Biochemist: The target is an HTH arsR-type domain-containing protein from an Omnitrophica bacterium, possibly just one domain of it: MKKEVVHLFKALSNPKRLEIIELLLRKKELPLEKISQKIRLSYKSTSKHLLLLESRGIVIRKQKSLRAFYGINEDRKICLVNILEKAKKI

The starting design is a 90-residue minibinder: DELEEELEDDDDDDDDDDDHFLFYLKLFMVVIKEFAEEVKETGKIDREDLEELAKAFKKQAKKAKNAEQRRVAEKFLEEFKDIMEELLAQ

Predicted structure:
Amino acid sequence: MKKEVVHLFKALSNPKRLEIIELLLRKKELPLEKISQKIRLSYKSTSKHLLLLESRGIVIRKQKSLRAFYGINEDRKICLVNILEKAKKI
Amino acid sequence: DELEEELEDDDDDDDDDDDHFLFYLKLFMVVIKEFAEEVKETGKIDREDLEELAKAFKKQAKKAKNAEQRRVAEKFLEEFKDIMEELLAQ
Repeated sequence: MKKEVVHLFKALSNPKRLEIIELLLRKKELPLEKISQKIRLSYKSTSKHLLLLESRGIVIRKQKSLRAFYGINEDRKICLVNILEKAKKI
Repeated sequence: DELEEELEDDDDDDDDDDDHFLFYLKLFMVVIKEFAEEVKETGKIDREDLEELAKAFKKQAKKAKNAEQRRVAEKFLEEFKDIMEELLAQ
């Protein structure tokens, strides 16, 4: 495991970013407005978290027409699920 | 551009804080154990990453708000220290 695990921890070290990741693991893709509503943060704060997750390769931003949609990077999905499931068993 | 709403929204519920506090410590323990396995397999330690993980864990553990959370955090901190000592010895 290269430095991927450390980078995942840093991204997961904020409660709201953890909520975003868990939400997107369940819902595949959501627009900013839906994510903001679900995690109870402003659009600006939510966008800031999504930008960090995107910069770390955890979230993929897809432009669909005039709206941006966000989903989990498929290359990270298995690793994220494994880490979260192991943490739940402790 | 105001970040004040983000900070205030993050501090809204004790019950949610309890779940996130413990889950973060568990998540961190998963991360450090996987880091330790990688070190044992490769024989290489990235000490800067290890120090960052140790700092982040201790900072998260200090956020304990009651005696129960503090006791659990101290227990995880001792386990973390045992893993660190094992890595540095071998």

How does it sit?

Structural biologist: Every structure and effect here is a prediction, with no binding measurement behind it. The binder's helix 2 lies across a largely nonpolar surface that includes the target's F9, L12, L18, I83 and A87. Helix 3 covers the target's V6 and F9, and the binder's E34, D46 and E52 form salt bridges to target lysines.

Biochemist: The first round is V31F, in helix 2. Keep or toss?

Structural biologist: Keep; predicted binding improves greatly. The valine touched only the target's F9, while the phenylalanine also reaches V5, L8, L12 and I83 as the pose adjusts. The ring seems to fill a hydrophobic hollow that valine left mostly empty. This becomes the working design.

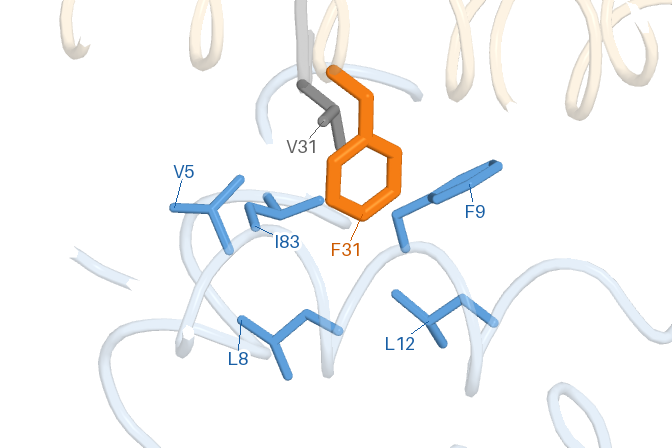
V31F beside the target's V5, L8, F9, L12 and I83, with the old side chain gray, the new one orange and target residues blue. These views use one predicted model apiece and draw its polar contacts as dashes; the text counts only contacts that most of the models share.

Biochemist: How does K26Y compare with the working design?

Structural biologist: It probably underperforms by a wide margin. The lysine lay against the target's A87 and I90 and hydrogen-bonded to the I90 backbone. With tyrosine, the binder has no reliable placement. A flexible, positively charged side chain may suit this helix end better than a rigid ring, so K26 stays.

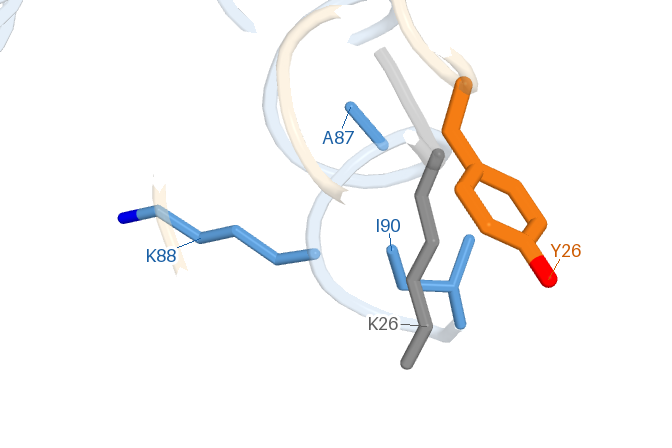
K26Y with the target's A87, K88 and I90.

Biochemist: After E2S/A56I, is predicted binding more or less avid?

Structural biologist: Less avid, the prediction says. Position 2 makes no lasting contact either way. In helix 3, isoleucine keeps the alanine's contact with the target's F9 and adds K10, but the binder shifts and its F31 loses the target's V5. The extra bulk may displace helix 2, though E2S could contribute. Neither change is kept.

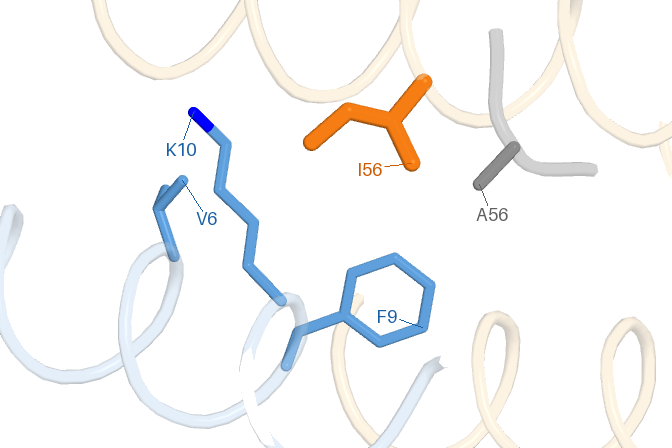
A56I with the target's V6, F9 and K10.

Biochemist: K26V/L27M, both in helix 2: keep or toss?

Structural biologist: Toss; computed binding worsens sharply. Both original residues rested on the target's A87, and the variant finds no dependable binding mode. Valine cannot make the lysine's hydrogen bond to the target's I90, which may matter, but the methionine's part is not separable.

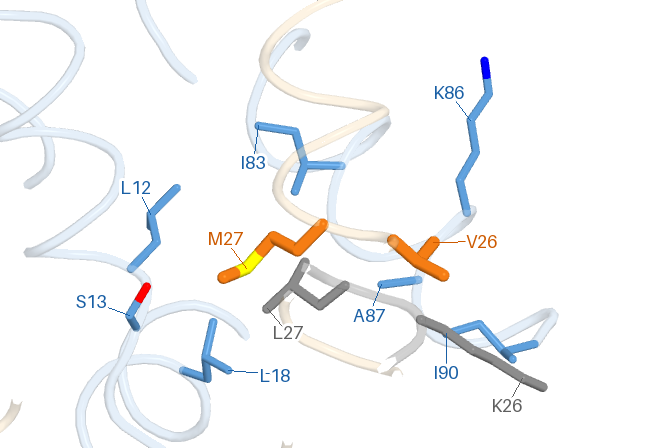
L27M and K26V with the target's L12, S13, L18, I83, K86, A87 and I90.

Biochemist: How does D46E/F76H measure up?

Structural biologist: It probably falls far short of the working design. Loop residue 46 has no steady contact before or after. F76, in helix 4, packed against the target's I90; the more polar histidine does not, and the pose moves. Losing that nonpolar contact is a plausible cause, though the changes come together.

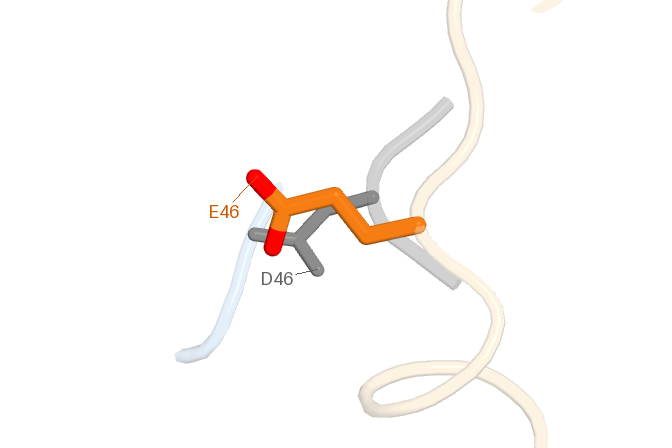
D46E, with the old binder laid onto the new pose and no target residue close enough to draw.

Biochemist: Is E2W/F23L predicted to bind more or less avidly?

Structural biologist: Much less avidly, according to the prediction. The tryptophan gains contacts with the target's K10 and R56, but F23 in helix 2 had covered the target's L18, L84 and A87, and leucine reaches only K88. The binder shifts, its Y24 loses its hydrogen bonds to the target's backbone, and its D17 nears the like-charged target E19. I suspect the lost ring, although the tryptophan could also disturb the pose.

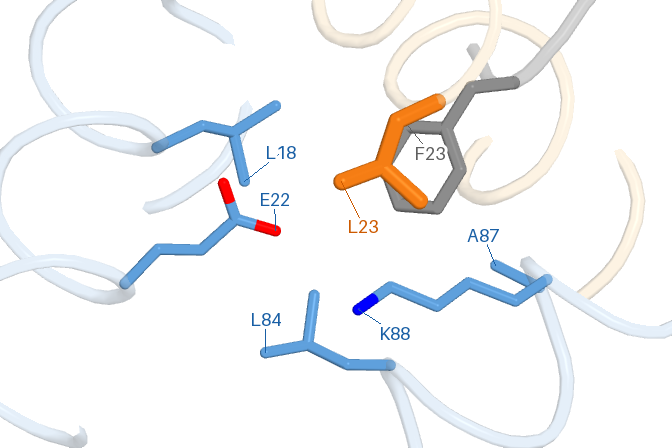
F23L with the target's L18, E22, L84, A87 and K88.

Biochemist: Would you keep L3F/A56P?

Structural biologist: No; binding is predicted to be far worse. Neither residue at position 3 touches the target consistently. Proline still meets the target's F9, but it lacks a backbone amide hydrogen and may distort helix 3. In the shifted pose, the binder's D49 leaves the target's V6 and its F28 leaves S13. The phenylalanine's share is unknown.

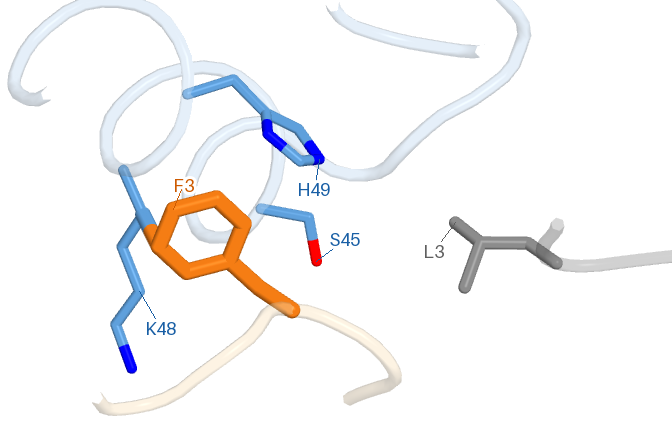
L3F with the target's S45, K48 and H49, the old binder laid onto the new pose.

Biochemist: Evaluate L27I/A56M against the working design.

Structural biologist: It probably does much worse. Isoleucine adds the target's I83 and L84 to the leucine's A87 contact, and methionine reaches K10 as well as F9. Yet the binder moves, and its Y24 loses a hydrogen bond to the target's L12. New contacts need not mean a better fit. Position 56 may have little spare room, though each replacement there has come with a second change.

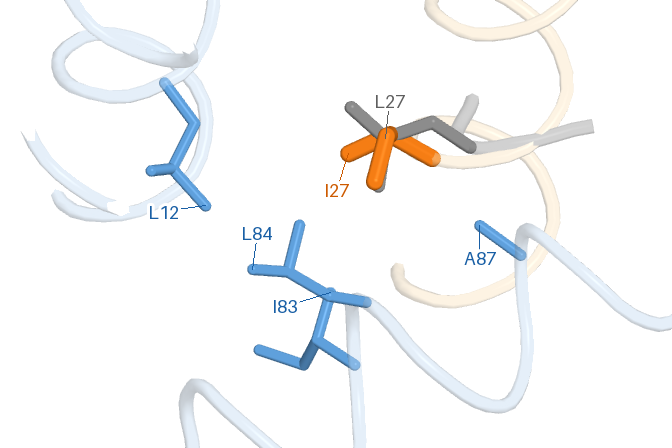
L27I with the target's L12, I83, L84 and A87.

Biochemist: Is modelled binding more or less avid after F31L?

Structural biologist: Less avid, by the prediction. Leucine holds on to the target's F9 and I83 but gives up V5, L8 and L12. Being hydrophobic is apparently not enough; the hollow seems to need the ring's reach. F31 stays.

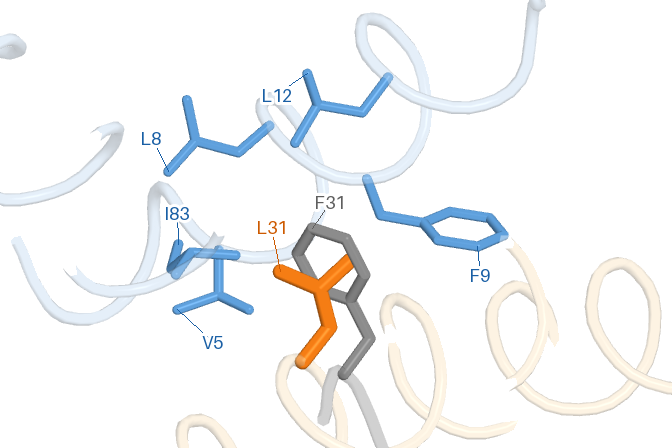
F31L with the target's V5, L8, F9, L12 and I83.

Biochemist: F28M, also in helix 2: keep or toss?

Structural biologist: Toss; modelled binding worsens. Phenylalanine lay against the target's F9 and S13, whereas methionine keeps only F9, and the binder's F35 slips off the target's V5. A flat ring probably supports this surface better than a flexible chain.

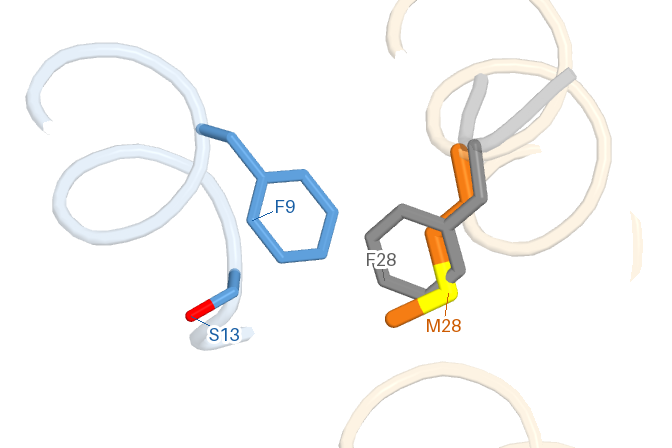
F28M with the target's F9 and S13.

Biochemist: Where does L3R/E34D stand?

Structural biologist: Probably far below the working design. Position 3 again makes no stable contact. E34, in helix 2, formed a salt bridge with the target's K86; aspartate, one carbon shorter, only grazes it, and the pose shifts. Reach may matter as much as charge, although the arginine could also be responsible.

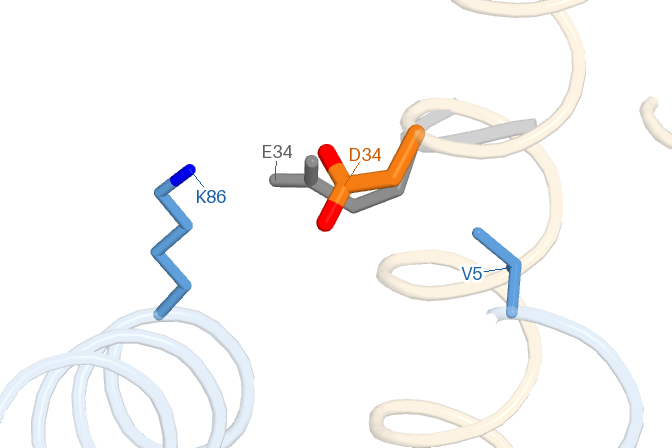
E34D with the target's V5 and K86.

Biochemist: With Y24M/D49F, is computed binding more or less avid?

Structural biologist: More avid, the prediction suggests. Methionine gives up the tyrosine's hydrogen bonds to the target's L12 and N14 backbone, but packs along S13, N14, P15 and L18. In helix 3, D49 touched only the target's V6, while phenylalanine covers M1, V6 and F9. Replacing a charge with a ring beside that greasy patch makes chemical sense, but neither change can be credited alone. Both enter the working design.

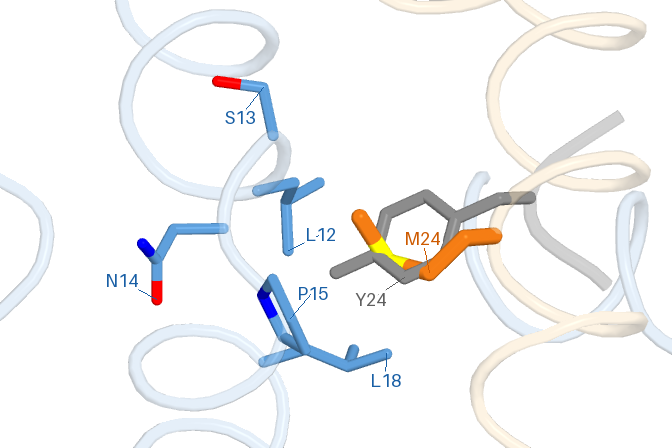
Y24M with the target's L12, S13, N14, P15 and L18.

Biochemist: Keep or toss L53W, in helix 3?

Structural biologist: Toss; expected binding drops. Tryptophan contacts the target's F9 just as leucine did, with no new partner. The binder resettles, its M24 losing the target's N14 and its F23 losing K88, though it gains contacts elsewhere. The larger ring may simply crowd this spot.

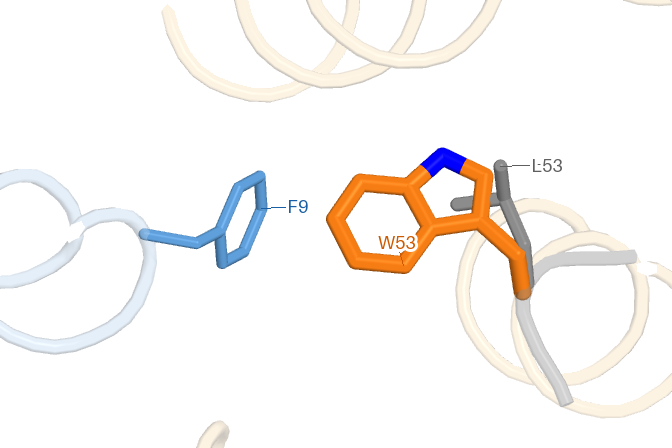
L53W with the target's F9, the old binder laid onto the new pose.

Biochemist: How does H20L/F57M compare?

Structural biologist: It probably outperforms the working design. In helix 2, H20 lay against the target's E19, while leucine packs on P15, a suitably nonpolar partner. Position 57, in helix 3, has no steady target contact either way, so the contacts cannot explain any part it plays. Both changes carry forward.

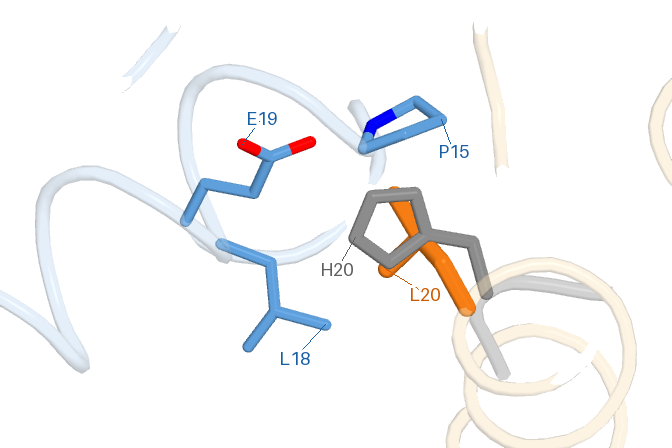
H20L with the target's P15, L18 and E19.

Biochemist: What does V30D/F31Y do to predicted binding?

Structural biologist: It is predicted to weaken it severely, leaving no trustworthy pose. V30 packed against the target's K86 and A87, and F31 filled the hydrophobic hollow. Burying a carboxylate or a hydroxyl there would cost hydration, so either change could be responsible. Both are dropped.

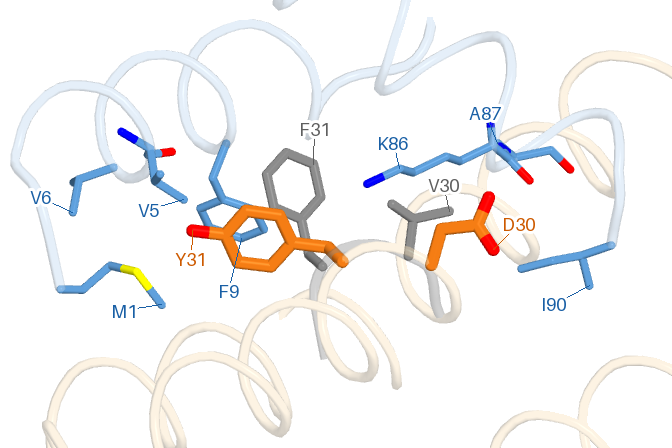
F31Y and V30D with the target's M1, V5, V6, F9, K86, A87 and I90, the variant laid onto the earlier design's pose.

Biochemist: And K26D/F31W: keep or toss?

Structural biologist: Toss; predicted binding is far worse, again without a convincing placement. Aspartate reverses the charge and shortens the side chain that lay on the target's A87 and I90, while tryptophan may overfill the hollow around F9. Their effects cannot be separated.

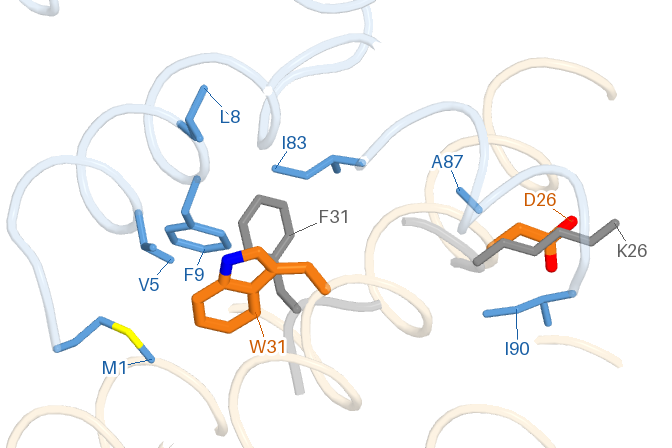
F31W and K26D with the target's M1, V5, L8, F9, I83, A87 and I90, the variant laid onto the earlier design's pose.

Biochemist: Which design comes out best overall?

Structural biologist: The one carrying H20L/Y24M/V31F/D49F/F57M: DELEEELEDDDDDDDDDDDLFLFMLKLFMVFIKEFAEEVKETGKIDREFLEELAKAMKKQAKKAKNAEQRRVAEKFLEEFKDIMEELLAQ

It is predicted to bind far better than the start, with a confidently modelled interface. Helix 1 now also contacts the target around K48 and L52, though none of its own residues has changed.

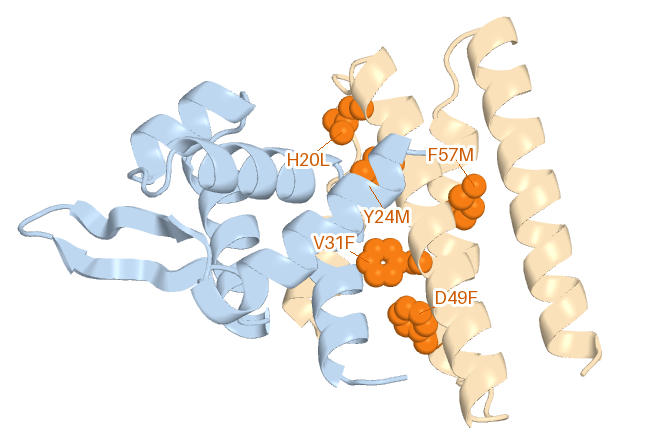
The whole final complex, with the target pale blue, the binder pale orange and side chains that differ from the start as orange spheres.

Biochemist: So what does this target want from a binder?

Structural biologist: The predictions favor a closely fitted hydrophobic face on helix 2, supported by helix 3. The clearest preferences are phenylalanine at 31, in the hollow formed by the target's V5, L8, F9, L12 and I83, phenylalanine at 28 against its F9, leucine over tryptophan at 53, and the lysine at 26 beside its I90.

Paired changes give less certain support to the binder's F23, L27, V30, small A56 and F76, and to E34 for reaching the target's K86. They also favor M24 with F49, and L20 with M57, extending nonpolar cover toward the target's M1 and P15.

The predictions argue against shrinking the central rings, adding bulk at 53 or 56, placing proline at 56, putting polar groups at 30 and 31, and shortening the charged side chains at the edge.